The target is a bacterial TlpA family protein disulfide reductase.

Target sequence: MKFLKLSLLLLCLYACKEEAGDAAQSDDLEVYDFNGLEPLLNQNDDKTYVVNFWATWCAPCIKELPYFEQLNRDYKEKNVEVLLVSLDFPRQYDKKLKPYIKDKNLQSRVVALNDPDMNTWIPKVNEDWTGAIPATIIYNSSGRKFYEKSFTYEELVNELRTFIEN

Starting binder sequence: QDPLEPDKPAIRFLLAMVPELIGVEGEKAKKETEEFLEKLAKVESPEERQRLIQEYMEEIADRLSAQQ

All structures here are computed, and every verdict on binding comes from a prediction rather than a measurement.

The first candidate makes two edits, P to D at position 9 and A to L at position 61, and is predicted to fall far short of the starting design, which remains the reference. In binder helix 1, D9 keeps proline's contacts with the target's N119, I122 and P123, but brings a charge to a partly nonpolar patch. In helix 3, L61 reaches the target's W57 as well as F89 and Q92, while two hydrogen bonds elsewhere disappear. Either charge or crowding could be responsible.

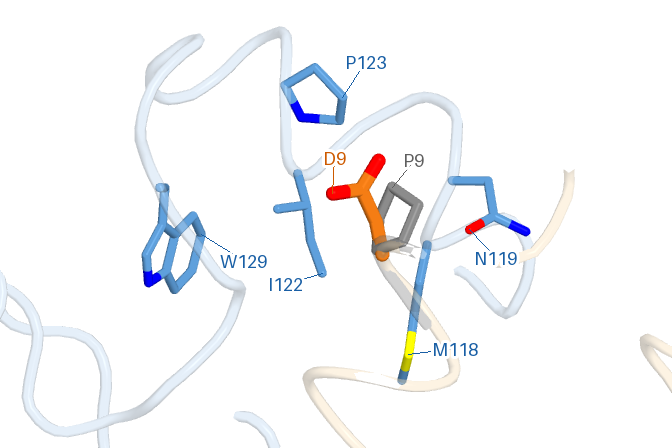
P to D at position 9 near the target's N119, I122 and P123, with the old side chain gray, the new one orange and target residues blue. Dashes in these pictures mark polar contacts in a single prediction; the discussion ignores those that don't recur across predictions.

Following F to T at position 13 and E to W at position 20, the modelled complex is much less stable. The binder's F13 lies against the target's W57, L87, M118 and I133. Threonine keeps only M118 and adds a hydrogen bond to the target's G131 backbone, probably a poor trade for a ring filling a hydrophobic site. The binder's W20 shifts from the target's A59 toward W57, and its share of the loss is unknown.

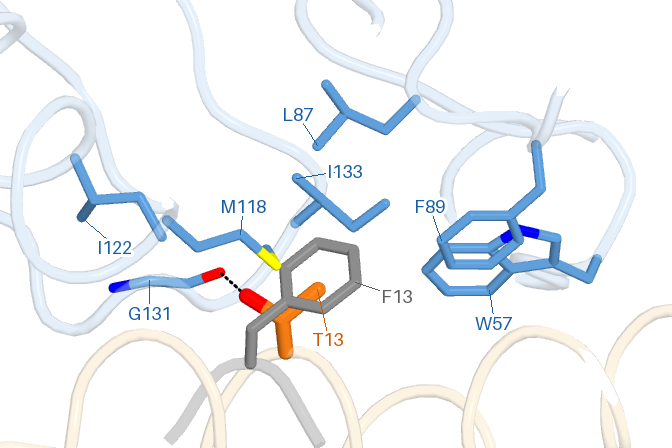
F to T at position 13, with the target's W57, L87, M118 and I133.

With Q to D at position 54 and D to S at position 62, the binder is expected to bind far less avidly. Both edits are in helix 3. The shorter D54 loses the target's F89 and only grazes P116, while S62 gives up salt bridges to the target's R91 and K95 and a hydrogen bond to Q92. The helix appears to loosen at two places at once.

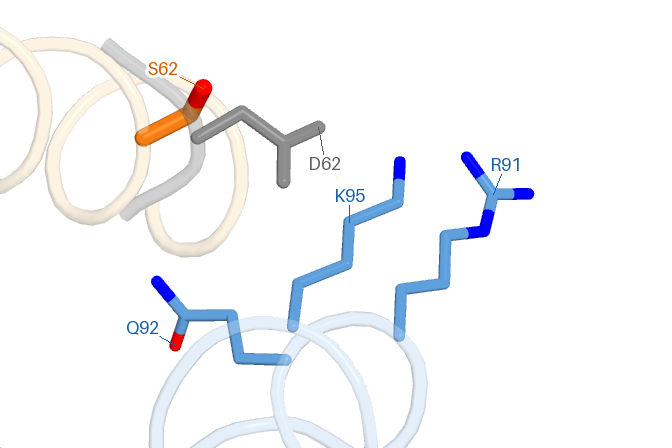
D to S at position 62, facing the target's R91, Q92 and K95.

Combining P to A at position 9, E to L at position 20 and A to R at position 61 sharply reduces predicted affinity. The binder cannot be placed reliably, so there are no new contacts to compare. A long, charged arginine may fit badly where alanine sits beside the target's F89, but the three edits cannot be separated.

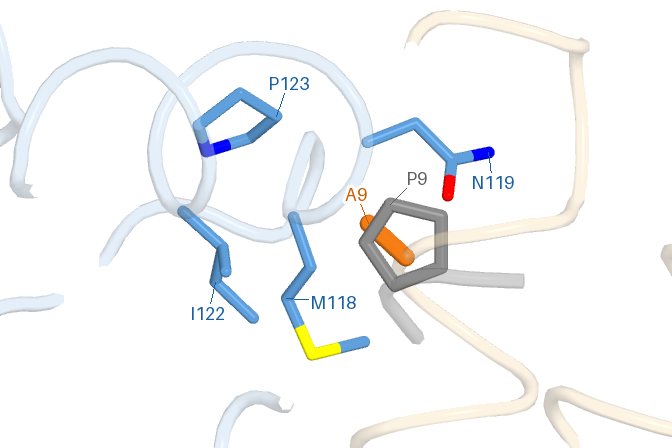
P to A at position 9, with the target's N119, I122 and P123.

The candidate with M to D at position 17 and E to Q at position 20 should, by prediction, bind far less tightly than the reference. Its placement is also uncertain. In the reference, the binder's M17 rests on the target's W57, and a carboxylate is plausibly a poor substitute against that ring.

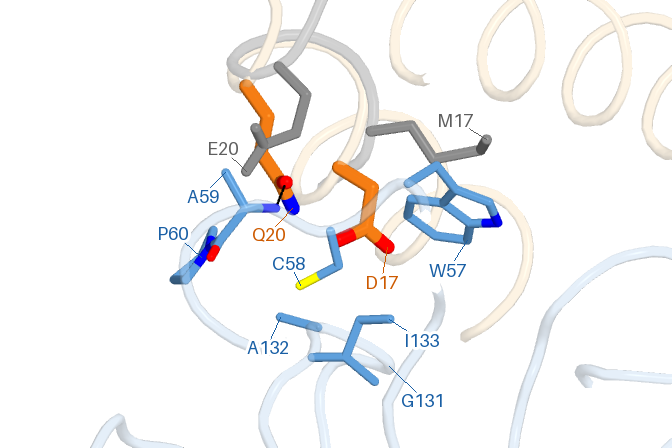
M to D at position 17 and E to Q at position 20, near the target's W57, C58 and A59.

Consider P to G at position 6 and E to L at position 20. The pair helps predicted binding and becomes the reference. The binder's G6 preserves a backbone hydrogen bond to the target's N119. L20 moves from the target's C58 and A59 onto W57 and P60, nonpolar partners that probably suit leucine better than glutamate. The binder's F13 also gains the target's I122, although D62 loses its bonds to the target's Q92 and K95. L20 is the likelier contributor, but it is not tested alone.

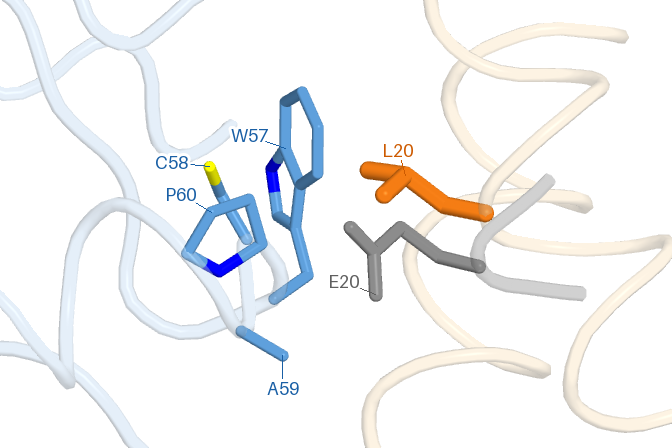
E to L at position 20, beside the target's W57 and P60.

Assessed together, A to S at position 10, Q to M at position 50 and L to S at position 64 heavily underperform the reference in the model. The binder's S10 adds a hydrogen bond to the target's N119, and M50 settles against P116 and D117. However, the binder's S64 largely lets go of the target's W57, and L20 loses it too. Uncovering that ring may cost more than the new contacts return.

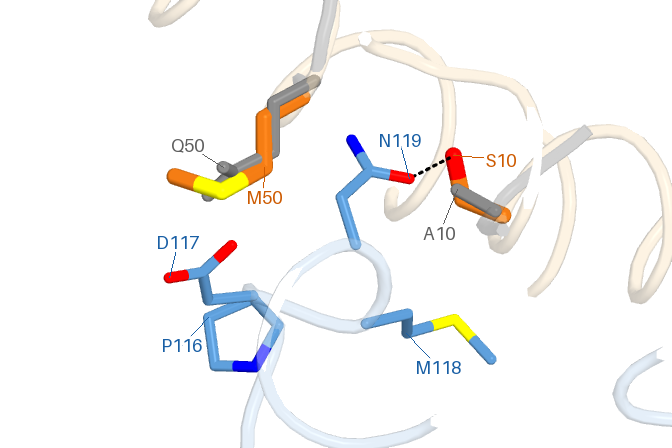
A to S at position 10 and Q to M at position 50, with the target's P116 through N119.

After Q to L at position 54 and D to W at position 62, the complex is computed to be more stable, and both edits carry forward. The binder's L54 leaves the target's F89 for the nonpolar P116 and M118. W62 trades a salt bridge with the target's R91 for broad contact with R91, Q92, K95 and K96, whose long side chains can lie along an aromatic ring. Either edit could supply the gain.

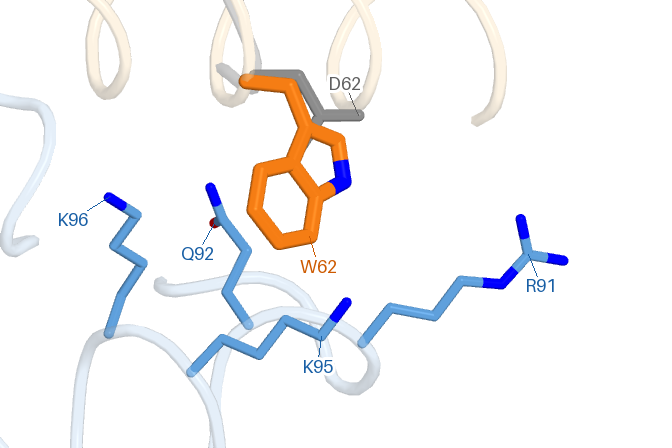
D to W at position 62, among the target's R91, Q92, K95 and K96.

With R to L at position 12 and Q to M at position 50, predicted binding stays about as before, so the reference stands. The binder's L12 meets the target's T130 as arginine does, suggesting that the charge is dispensable. M50 reaches the target's N119 without evident benefit.

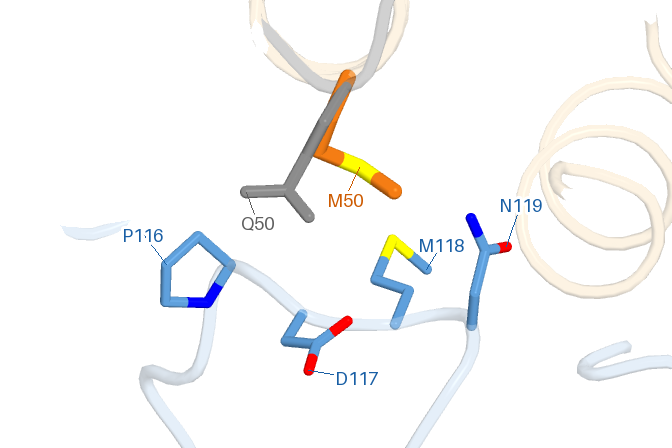
Q to M at position 50, near the target's P116, D117 and N119.

Together, L to T at position 20, Q to N at position 50 and Q to S at position 68 greatly lower computed affinity. The binder's T20 loses the target's W57 and P60, and the terminal S68 loses a hydrogen bond to the target's T56 backbone. N50 gains one to the target's P116 backbone. The smaller side chains at 20 and 68 seem unable to hold the region around W57.

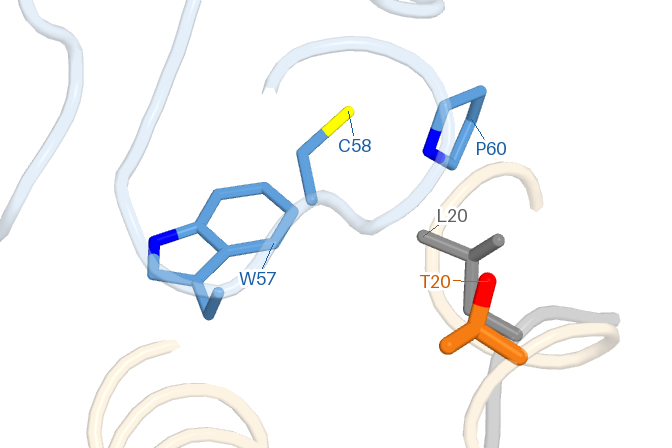
L to T at position 20, with the target's W57, C58 and P60.

The candidate with Q to E at position 50 and Q to G at position 68 is expected to bind less tightly than the reference. The binder's E50 hydrogen-bonds to the backbone of the target's D117, but brings two negative charges close together. G68 makes no lasting contact. Repulsion and the lost bond to the target's T56 are both plausible causes.

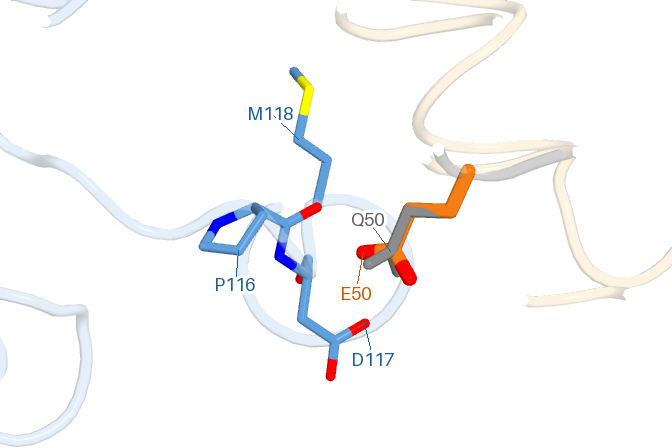
Q to E at position 50, beside the target's P116 and D117.

Take P to K at position 19, V to P at position 24 and M to Q at position 57. They improve predicted binding, and all three join the reference. Positions 19 and 24, in helices 1 and 2, stay clear of the target, and the binder's Q57 keeps methionine's partners, the target's F89 and M118. Elsewhere, the binder's A10, M17 and L20 gain the target's M118, F89 and C58 respectively, while L54 loses M118. The edited residues' contacts do not explain the gain, though helix 1 may be seated differently.

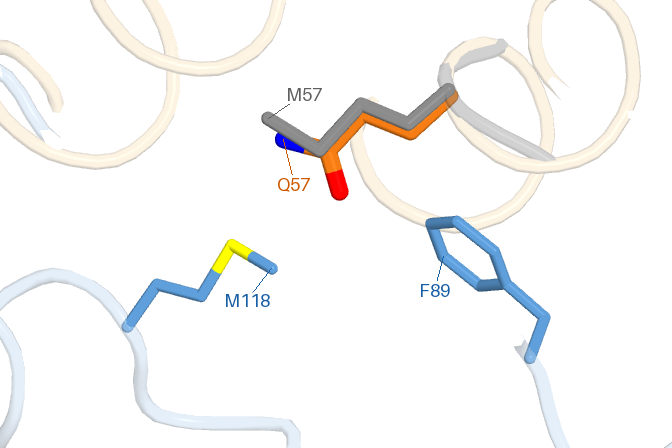
M to Q at position 57, with the target's F89 and M118.

Assessed with R to Y at position 12 and Q to N at position 50, the binder performs like the reference in the model, and neither edit is kept. Its Y12 only brushes the target's T130, and N50 again bonds to the P116 backbone. Since N50 is tolerated here, its earlier candidate probably suffers from the edits at 20 and 68.

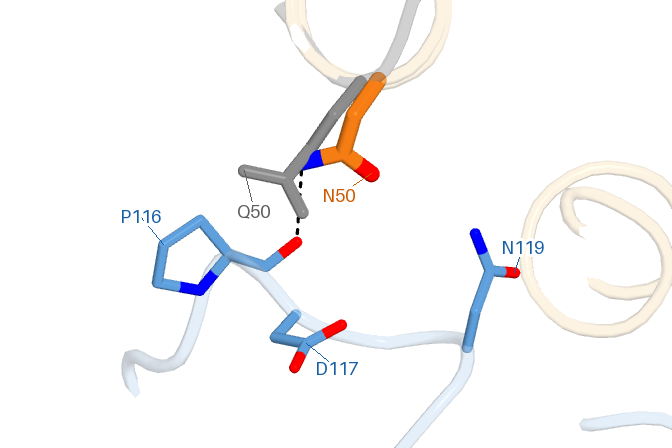
Q to N at position 50, near the target's P116 and D117.

Following P to Y at position 9, L to I at position 54 and W to D at position 62, the modelled complex is about equally stable, leaving the reference unchanged. The binder's Y9 covers proline's patch, I54 retains the target's P116, and D62 restores the salt bridge to the target's R91. Tryptophan therefore looks optional at 62, unless the other edits offset its loss.

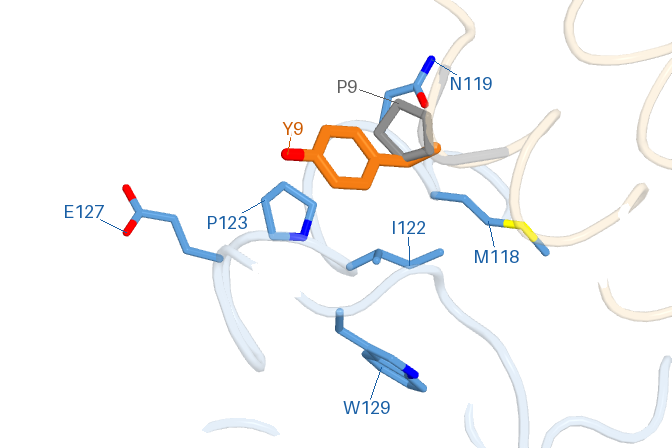
P to Y at position 9, with the target's N119, I122 and P123.

With P to L at position 9 and E to K at position 58, the binder is predicted to bind much less avidly. No dependable arrangement emerges. The binder's E58 lies against the target's F89 and R91, so lysine there may be repelled by the arginine, though L9 could also contribute.

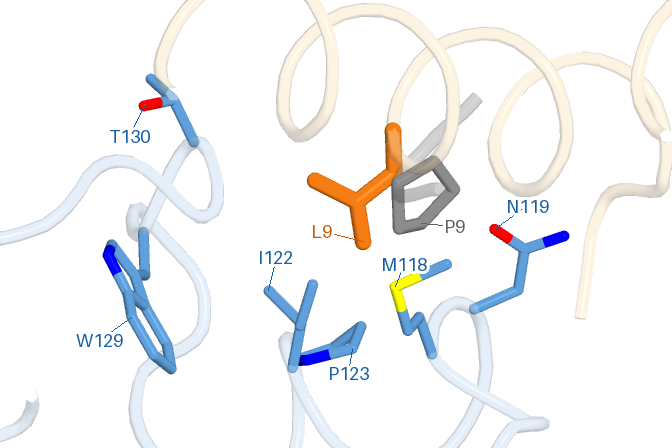
P to L at position 9, near the target's N119, I122 and P123.

Pairing A to L at position 61 with Q to V at position 68 strongly reduces predicted affinity. The binder's V68 still touches the target's W57 but cannot make glutamine's hydrogen bonds to the T56 and W57 backbone. L61 adds the target's Q92, yet the binder's A10, M17 and Q50 each lose a contact. As with the earlier enlargements at 61, the extra bulk may be pushing the surfaces apart.

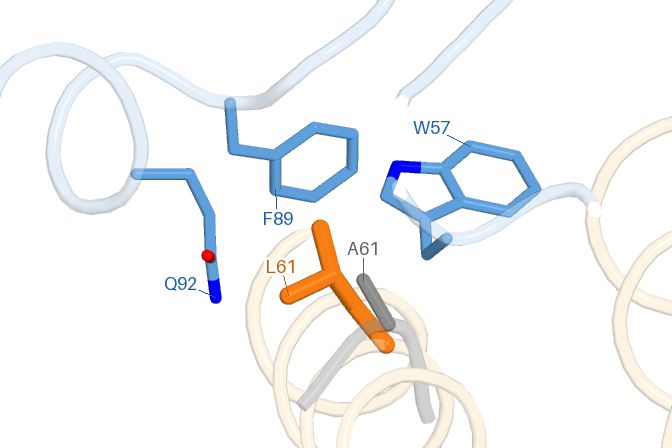
A to L at position 61, with the target's W57, F89 and Q92.

The candidate with Q to M at position 57 and S to D at position 65 should bind about as well as the reference in the model, and is set aside. The binder's D65 forms a salt bridge with the target's K96, while Q68 loses its bond to the target's W57 backbone. Restoring M57 preserves the same partners, hinting that the earlier gain does not depend on glutamine there.

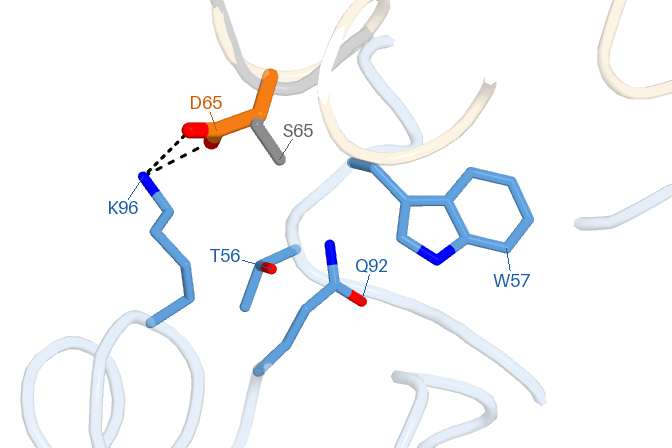
S to D at position 65, near the target's Q92 and K96.

Consider G to K at position 6 and P to Y at position 9. Predicted binding hardly changes, and the reference stays. The binder's K6 keeps the hydrogen bond to the target's N119, which uses the backbone and so plausibly tolerates different side chains. Y9 adds a bond to the target's E127 backbone, while the binder's D7 loses its bond to N119.

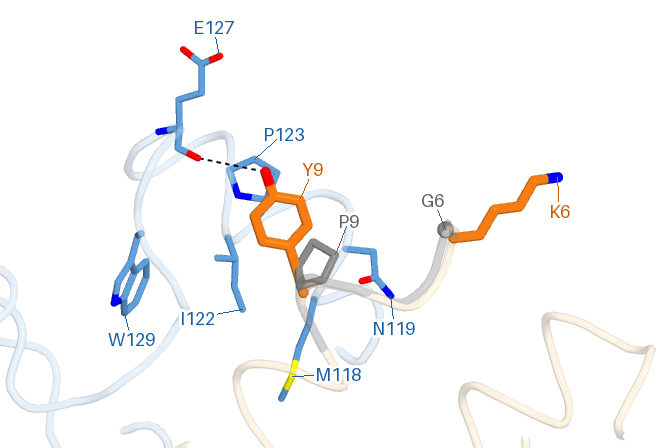
G to K at position 6 and P to Y at position 9, with the target's N119, I122, P123 and E127.

Assessed with R to E at position 12 and L to Y at position 54, the binder roughly matches the reference in the model, and the edits are dropped. Its E12 has little contact with the target's T130. Y54 spans the target's F89, P116 and M118, but the wider coverage brings no clear advantage.

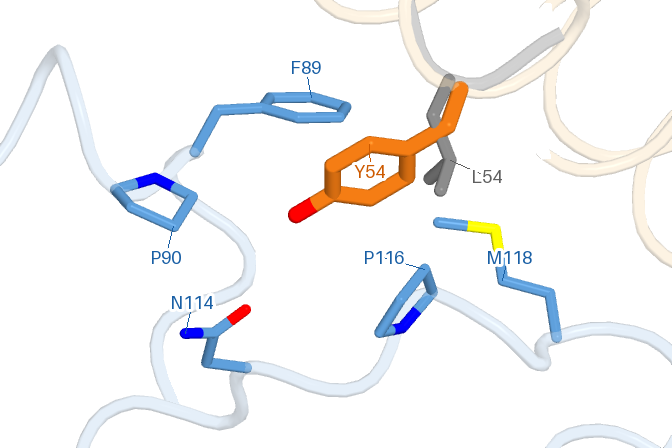
L to Y at position 54, with the target's F89, P116 and M118.

The best design overall carries G6, K19, L20, P24, L54, Q57 and W62, and is predicted to bind far better than the starting design.

Final binder sequence: QDPLEGDKPAIRFLLAMVKLLIGPEGEKAKKETEEFLEKLAKVESPEERQRLILEYQEEIAWRLSAQQ

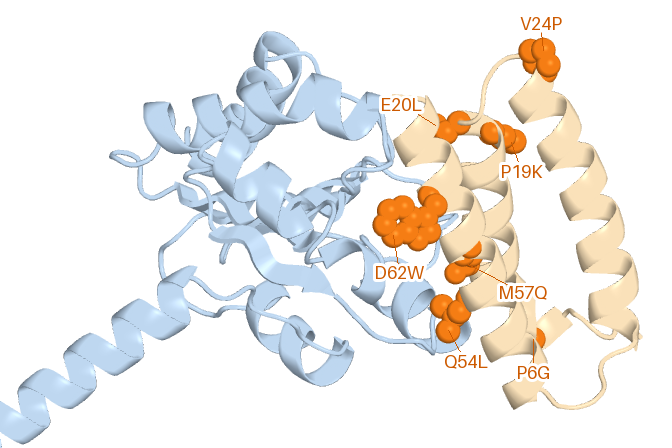
The final complex, with the target pale blue, the binder pale orange and the side chains that differ from the start as orange spheres.

The predictions favor a binder that covers the target's W57, F89 and M118 with helices 1 and 3. On the binder, that means an aromatic F13, nonpolar M17, L20 and L64, and a small A61. Position 54 does well with L, I or Y against the target's P116. Polar contacts support this core: the backbone at binder positions 6 and 10 bonds to the target's N119, and the binder's Q68 bonds to the backbone of T56 and W57. Facing the target's basic R91, K95 and K96, the binder does well with E58 and either W or D at 62. Position 12 is permissive, and 9 accepts P or Y.

Because the edits come in groups, the warnings are inferences. The predictions disfavor small polar replacements at binder positions 13, 17, 20 and 64, added bulk at 61, positive charge at 58, acidic residues at 50 or 54, and removing the glutamine at 68.